Fitting a minibinder to a DUF3572 domain-containing protein

The surface this binder covers is mostly helical, with leucine, methionine and alanine side chains bordered by charged and polar residues. It belongs to a DUF3572 domain-containing protein from Rhodospirillales, and the 89-residue binder meets it with its first and third helices. Every structure and binding outcome here is computed, not measured.

Target sequence: MKAEQAETIGLMALAYLAGREDLLQRFLGETGMSAGDLRAAAGDPAALGGILDFLLGDDSRVLDFAAGAGLRPEDPLRARHSLPGHHPGDRGAL

Starting binder: MSKKKRKKKKFRERLKSIFEILEVILELIKELGLKNKKPEYKAIVNSYKEFIKEIFESEDEDEEEAKKRISIYAEAIAKLLAEIVFKKN

The predicted pose of the binder on its target:
Amino acid sequence: MKAEQAETIGLMALAYLAGREDLLQRFLGETGMSAGDLRAAAGDPAALGGILDFLLGDDSRVLDFAAGAGLRPEDPLRARHSLPGHHPGDRGAL
Amino acid sequence: MSKKKRKKKKFRERLKSIFEILEVILELIKELGLKNKKPEYKAIVNSYKEFIKEIFESEDEDEEEAKKRISIYAEAIAKLLAEIVFKKN
């Protein structure tokens, strides 16, 4: 997947969170990010990857995102692999 | 301050954060539209900015209705991003 496409899918995930207030609050609570930090994430490919990690952590959540965005079910994971900060085999914090 | 007034203030603070996020994304959609020679996205983005601004400025303050409207616009914004990047025309 091209980096531009992966960044776009990351931005779509950010929009998805903004529209799902309960998920947004959970994401902010789990990451310790402020709302301002999340706003800045729009220009930060590594932060966009972190947003995708949050969605990918729950199959029903990521599938709901993909369906609403008109993406294939595999697209969020492929986008995550093209964004910075991905560690194959690492499922938690460093 | 009454319990109802504190609840409204907290909700409006969350709305402000959500609007700032959506406005950043809408600005990026406008930039992507210009780069891809799709000037129609400029007007679309401006319309969405006005729709979102109306929710924030509404005196109605029905939290559940505002959440539904925000969700509808957020989904539409995500689809606009998909159209720019994945649309063939």

Each round mutates the parent sequence, meaning the best design so far, and is compared with it.

Do serine in place of the binder's Glu20 and leucine in place of Ile21 give the target a stronger partner? No, a weaker one is predicted. Position 20 only grazes target Arg39 either way. Ile21 packs against target Leu14, Leu38 and Arg39, whereas leucine loses Arg39. Contacts shift elsewhere too, with binder Leu22, Ile25 and Leu28 giving up some packing, so the helix may sit less snugly.

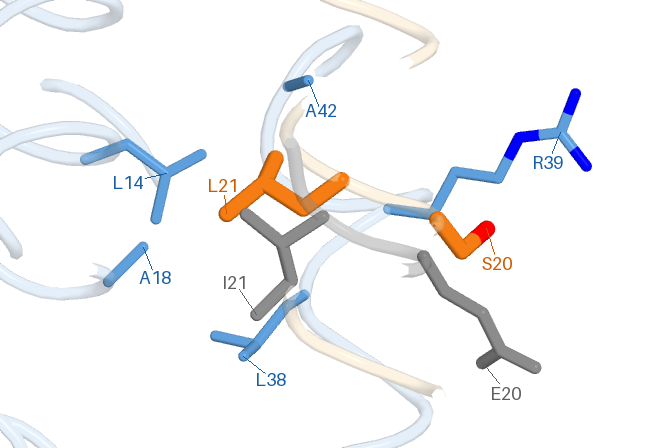
Leucine for Ile21 and serine for Glu20 near target Leu14, Leu38 and Arg39, with old side chains gray, new ones orange and target residues blue. Dashes in these pictures mark polar contacts in a single prediction; only those that persist from model to model count as bonds in the text.

In which direction do leucine in place of Glu20 and histidine in place of Ala78 push binding? Sharply downward, in the prediction. Ala78, on the binder's third helix, rests against target Met12, and a polar ring may fit poorly there. The mutant cannot be placed reliably on the target, so its contacts offer no test of that idea.

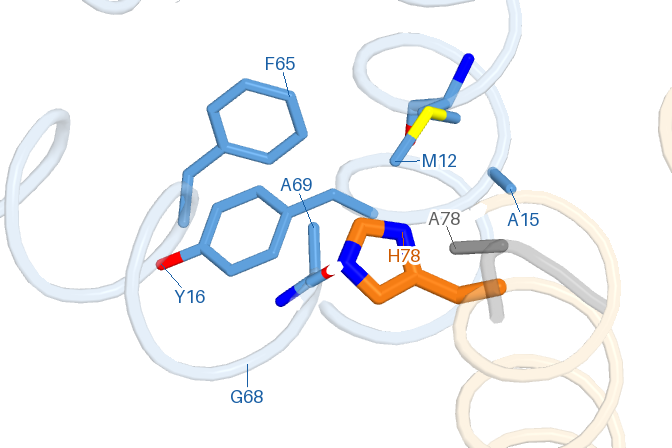
Histidine for Ala78 near target Met12, Tyr16 and Ala69.

How does the binder fare with phenylalanine in place of Leu22 and asparagine in place of Leu81? It probably underperforms the parent sequence by a wide margin. Phe22 keeps target Ala18 and adds Ala15. Leu81 lies against target Thr8, Leu11 and Met12, but asparagine loses Leu11. A polar amide on this greasy patch is the likelier culprit, though the two mutations are not separated.

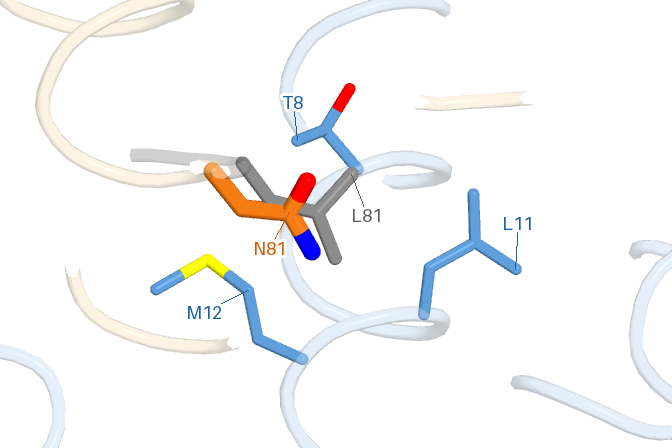
Asparagine for Leu81 near target Thr8, Leu11 and Met12.

Should I prioritize glutamine in place of both Glu75 and Phe86? No, predicted binding falls. Glu75 only brushes target Gly68, and its replacement finds no lasting contact. Phe86 covers target Gln5 and Ile9, and Gln86 holds neither. Losing that broad aromatic surface plausibly accounts for the drop.

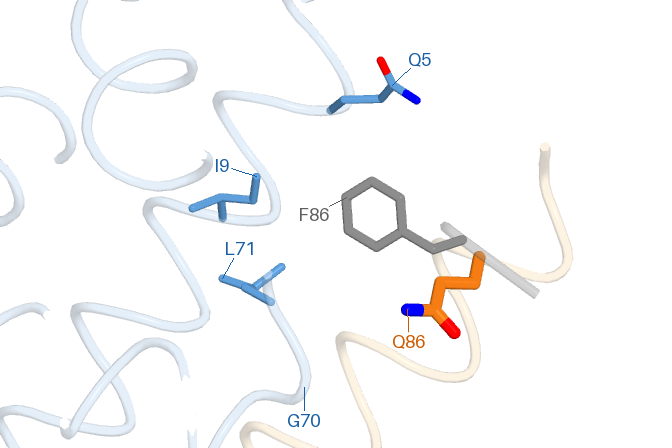
Glutamine for Phe86 near target Gln5 and Ile9.

Are isoleucine in place of Val24 and serine in place of Ile70 likely to harm binding? Yes, they are predicted to be very harmful. Val24 leans on target Arg39, while Ile70 just reaches target Ala18 and Gly19. No dependable complex emerges for the mutant. Crowding at 24 or lost hydrophobic support at 70 could be responsible.

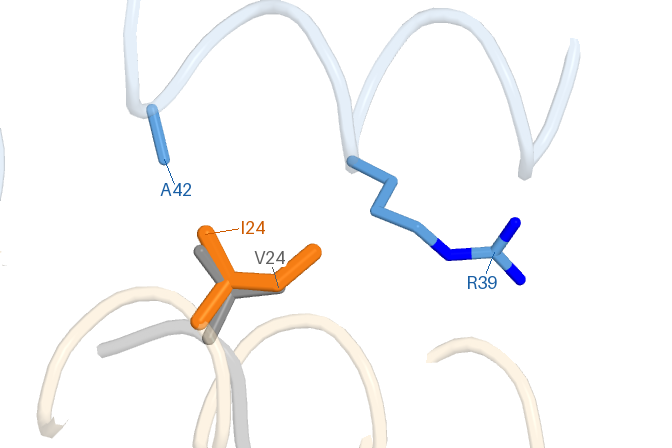
Isoleucine for Val24 near target Arg39 and Ala42.

What does leucine in place of both Glu20 and Ala78 do to affinity? It lowers the computed affinity. Leu20 stays at the fringe of target Arg39, while Leu78 keeps target Met12 and adds Tyr16 and Ala69. This design differs from the earlier His78 mutant only at 78 and suffers less, so leucine seems better tolerated there than histidine. The remaining loss could come from its bulk or from removing the acid near Arg39.

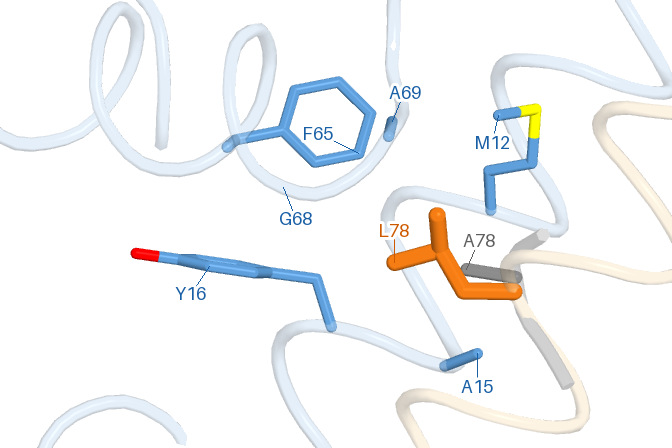
Leucine for Ala78 near target Met12, Tyr16 and Ala69.

Do glutamine in place of Glu20 and serine in place of Lys79 make a stronger partner for the target? No, a much weaker one is expected. The original side chains only skim the target, Glu20 at Arg39 and Lys79 at Gly68, yet the mutant has no trustworthy binding position. Both mutations remove a charge, but such slight contacts do not explain so large a loss.

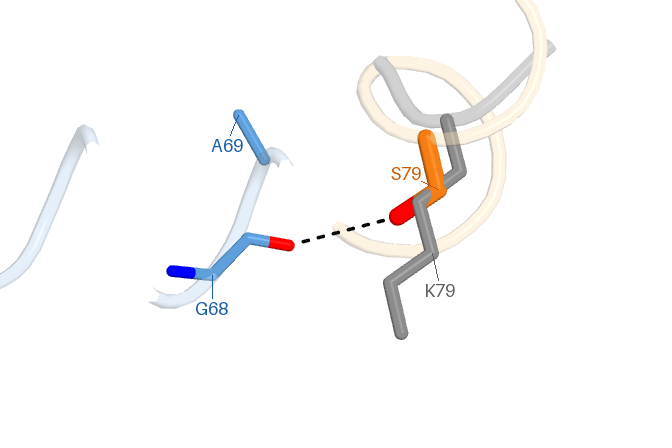
Serine for Lys79 near target Gly68 and Ala69.

Which way do glutamate in place of Lys67 and aspartate in place of Glu75 move binding? Steeply downward, according to the model. Lys67 forms a salt bridge with target Glu21, which Glu67 hardly touches, and the shorter Asp75 loses its light touch on target Gly68. Turning an attractive charge pair into a repulsive one is the most natural explanation.

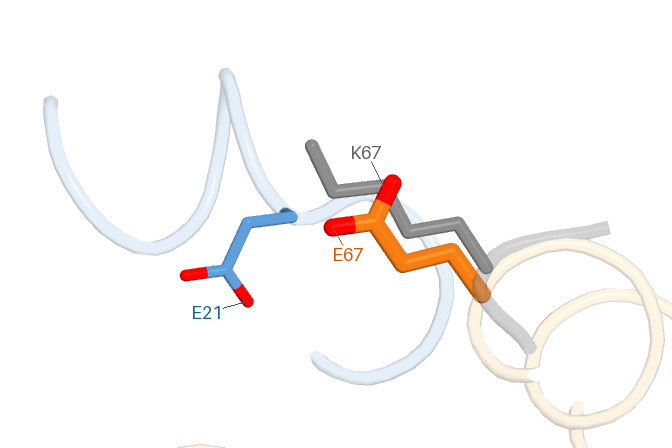
Glutamate for Lys67 near target Glu21.

How does a binder with asparagine in place of Glu20 and arginine in place of Leu81 compare? It probably falls far short of the parent sequence. Its placement is too uncertain to read contacts from. Arginine would bring a charge to the patch of target Thr8, Leu11 and Met12 that Leu81 covers, which is likely costly, and the acid near target Arg39 is gone as well.

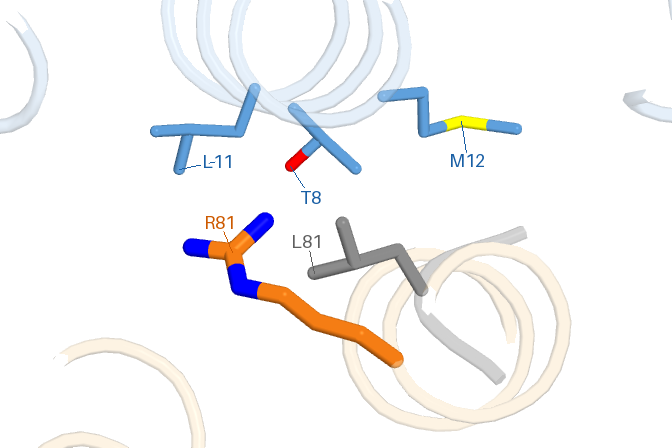
Arginine for Leu81 near target Thr8, Leu11 and Met12.

Should threonine in place of Ile25 and alanine in place of Leu32 be a priority? No, modelled binding declines. Thr25 still meets target Leu14 and Ala15, and Ala32 grazes target Leu11 where Leu32 had no stable contact. However, the binder shifts: its Arg14 loses the salt bridge to target Glu21, and its Ile18 leaves target Ala18 and Leu24. New packing by binder Ile21 and Val24 apparently does not compensate.

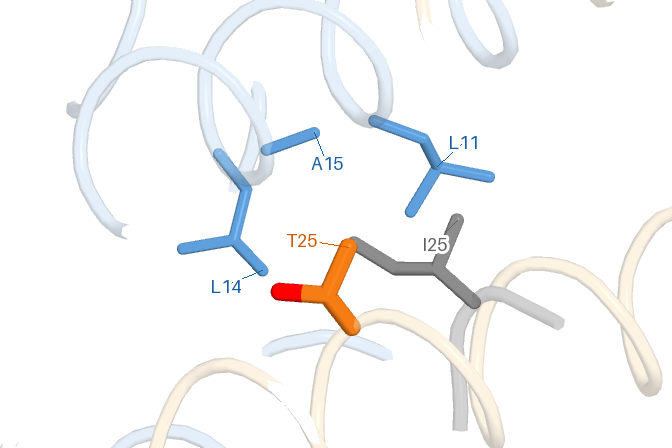
Threonine for Ile25 near target Leu11, Leu14 and Ala15.

Are lysine in place of Arg14 and tryptophan in place of Ile18 likely to hurt? Yes, predicted binding suffers badly. Lys14 keeps the salt bridge to target Glu21 but not arginine's packing against it. Ile18 nestles against target Ala18 and Leu24, whereas tryptophan lies on Glu21 instead, suggesting that the ring is too large for the hydrophobic spot.

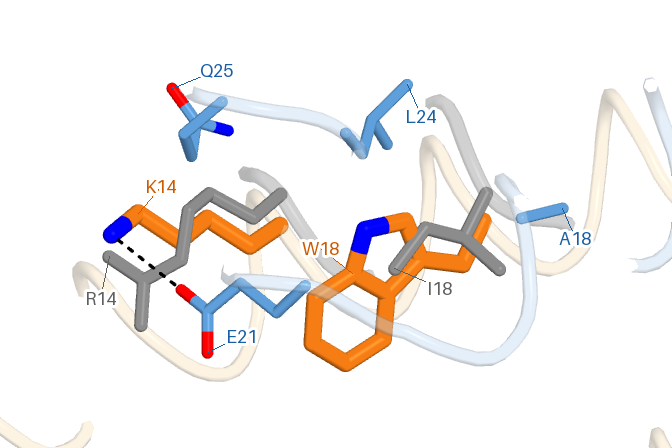
Tryptophan for Ile18 and lysine for Arg14 near target Ala18, Glu21 and Leu24.

What do glutamine in place of Glu75 and arginine in place of Lys79 do to affinity? They raise it, in the prediction. Both old residues merely brush target Gly68. Now Gln75 packs against it, while Arg79 hydrogen-bonds to the backbone of target Ala67 and Gly68 and lies on Ala69. Arginine's hydrogen-bond donors suit the exposed carbonyls at a helix end, and removing a nearby acid may help. Both mutations enter the parent sequence.

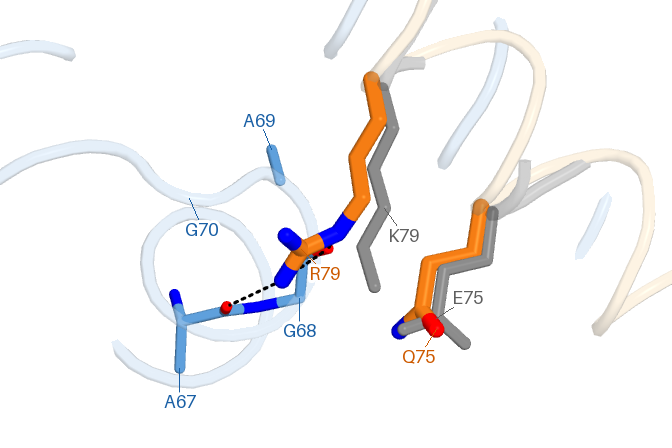
Arginine for Lys79 and glutamine for Glu75 near target Ala67, Gly68 and Ala69.

Would alanine in place of Leu28 and histidine in place of Asn36 give the target a stronger partner? Yes, a stronger one is predicted. Leu28 packs against target Leu11 and Ala42, while alanine retains only a faint touch on Leu11. Where Asn36 hardly reaches target Glu4, histidine packs against it and makes a hydrogen bond, and binder Leu32 also settles onto Glu4. The smaller residue at 28 may let this end of the helix move closer, though neither mutation is tested alone. Both are carried forward.

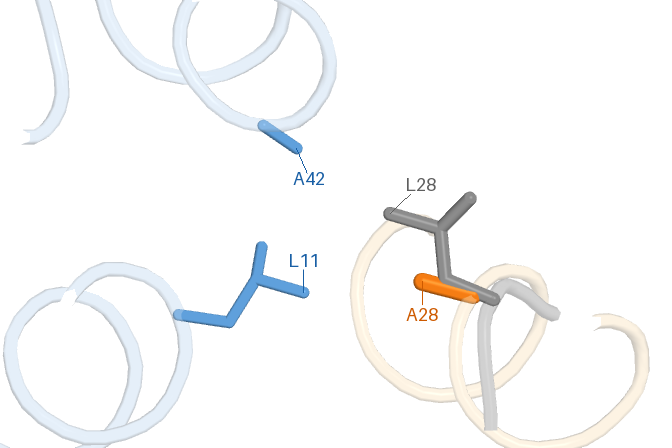
Alanine for Leu28 near target Leu11 and Ala42.

Where do lysine in place of Ala74 and isoleucine in place of Leu81 send binding? Far downward, as computed. The mutant yields no reliable arrangement with the target. Ala74 sits just off target Ala15 and Gly19, where a long charged chain may not fit, and isoleucine branches differently from the leucine that covers target Thr8, Leu11 and Met12. Either could be at fault.

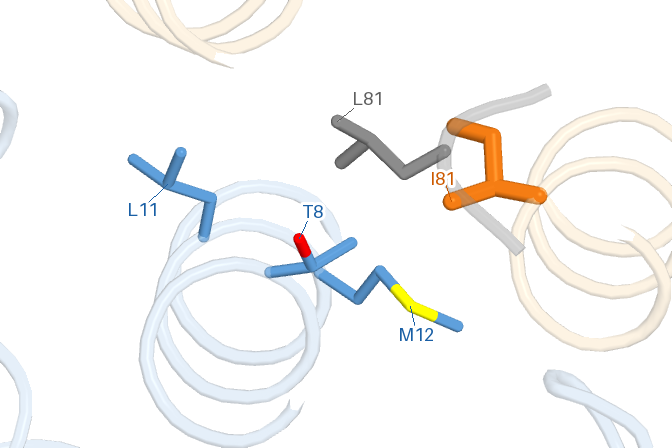
Isoleucine for Leu81 near target Thr8, Leu11 and Met12.

How does the design do with valine in place of Ile25 and leucine in place of Lys67? It probably underperforms the parent sequence. The shorter valine keeps target Leu14 but loses Ala15. Leu67 packs against target Glu21 but cannot replace the salt bridge, and binder Lys35 also loses one with target Glu4. A little new packing elsewhere seems not to repay these losses.

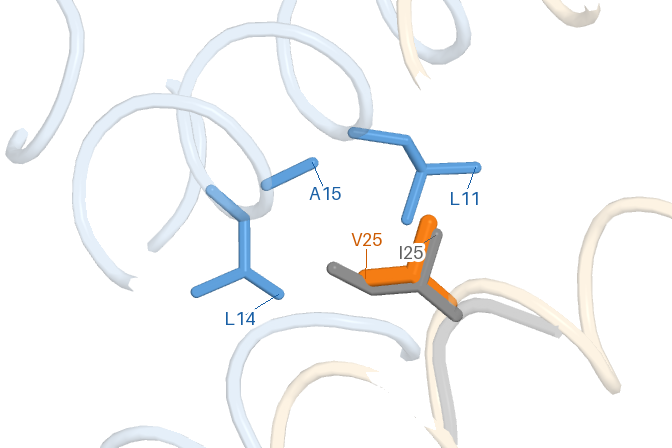
Valine for Ile25 near target Leu11, Leu14 and Ala15.

Should I favor tyrosine in place of Glu40 and histidine in place of Ala82? There is no particular reason to, as predicted binding is about unchanged. Position 40, on the binder's second helix, makes no steady contact with the target either way. His82 keeps alanine's packing on target Met12 and adds a hydrogen bond to the backbone of target Gly70, which may only offset the cost of shielding a polar ring from water.

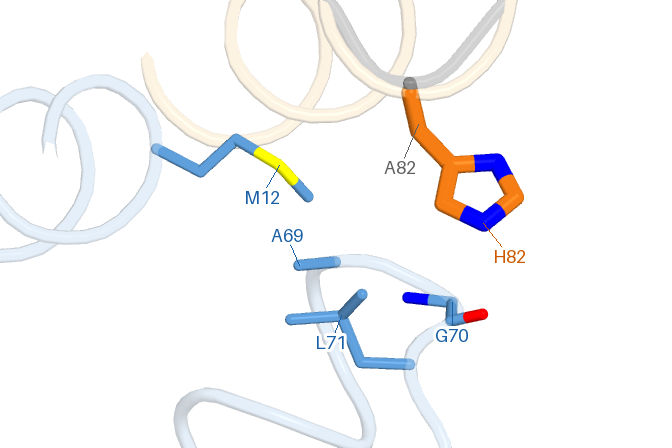
Histidine for Ala82 near target Met12 and Gly70.

Are threonine in place of Gln75 and histidine in place of Ala82 likely to be harmful? No, they are predicted to be roughly neutral. His82 again meets target Met12 and the Gly70 backbone, while the shorter Thr75 mostly withdraws from target Gly68. This hints that Gln75's packing is dispensable, unless the histidine masks its loss.

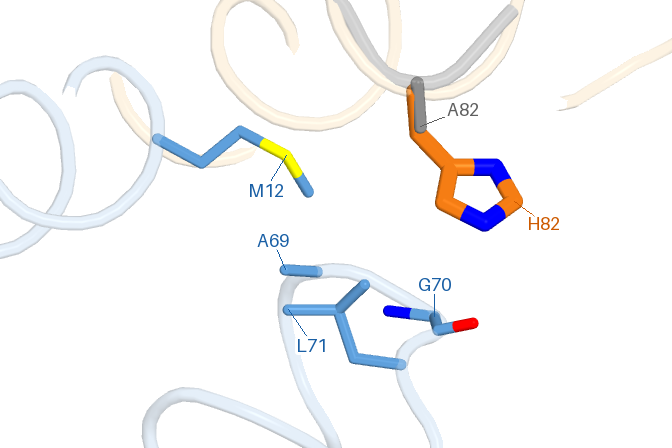
Histidine for Ala82 beside target Met12, Ala69 and Gly70.

What do leucine in place of Tyr41 and histidine in place of Ala82 do to affinity? They lower the predicted affinity greatly. His82 keeps its contacts with target Met12 and Gly70, and neither residue at 41 steadily touches the target. Yet binder Ile18, Ile21 and Leu32 lose target Leu24, Arg39 and Glu4, respectively, as other packing appears. Since His82 is tolerated in the previous two rounds, suspicion falls on losing Tyr41, which may brace the binder's own helices.

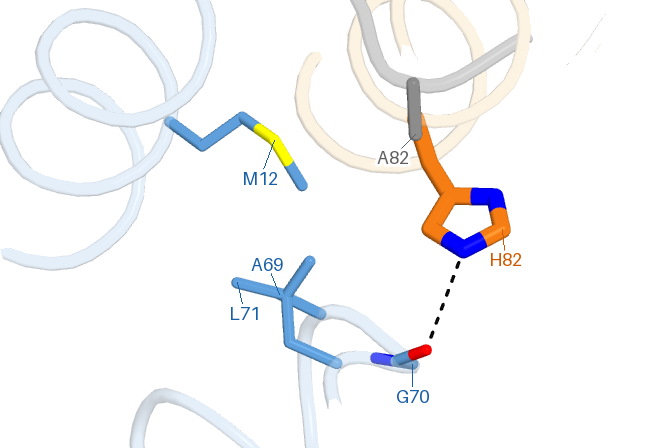
Histidine for Ala82 with target Met12, Gly70 and Leu71.

The best design overall carries Ala28, His36, Gln75 and Arg79. It is predicted to bind far better than the starting binder, and its interface is modelled with confidence.

Final binder: MSKKKRKKKKFRERLKSIFEILEVILEAIKELGLKHKKPEYKAIVNSYKEFIKEIFESEDEDEEEAKKRISIYAQAIARLLAEIVFKKN

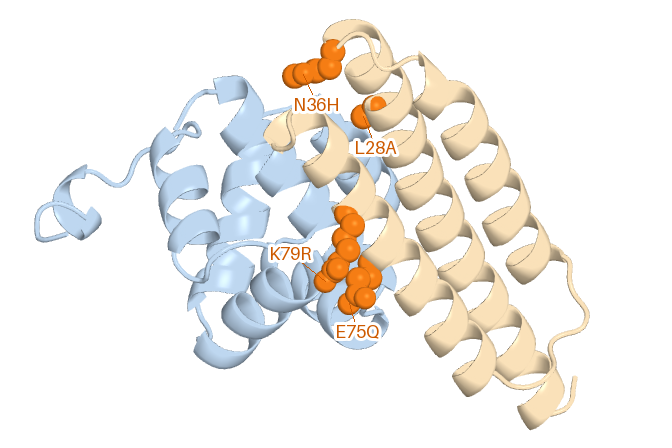
The final complex, with the target pale blue, the binder pale orange and side chains that differ from the start as orange spheres.

So what does this target want from a binder? In the center, the predictions favor closely fitted hydrophobic side chains. On the binder's first helix, Ile18, Ile21, Leu22 and Ile25 cover target Leu14, Ala15, Ala18, Leu24 and Leu38. On its third, Ala78, Leu81, Ala82, Val85 and Phe86 cover target Gln5, Thr8, Ile9, Leu11 and Met12.

Around the rim, they favor matched charges and hydrogen-bond donors. Binder Arg14 and Lys67 pair with target Glu21, and binder Glu20 forms a salt bridge with target Arg39 in the final model. Binder Lys35 and His36 hold target Glu4, possibly helped by a small residue at 28, and binder Arg79 meets the target backbone at Ala67 and Gly68.

The predictions disfavor designs with polar residues at binder positions 78, 81 or 86, a bulky ring at 18, smaller residues at 25, or no positive charge at 20's opposite rim, position 67, as well as designs lacking Glu20 or Tyr41. Because mutations come in pairs throughout, each of these single-position preferences remains an inference.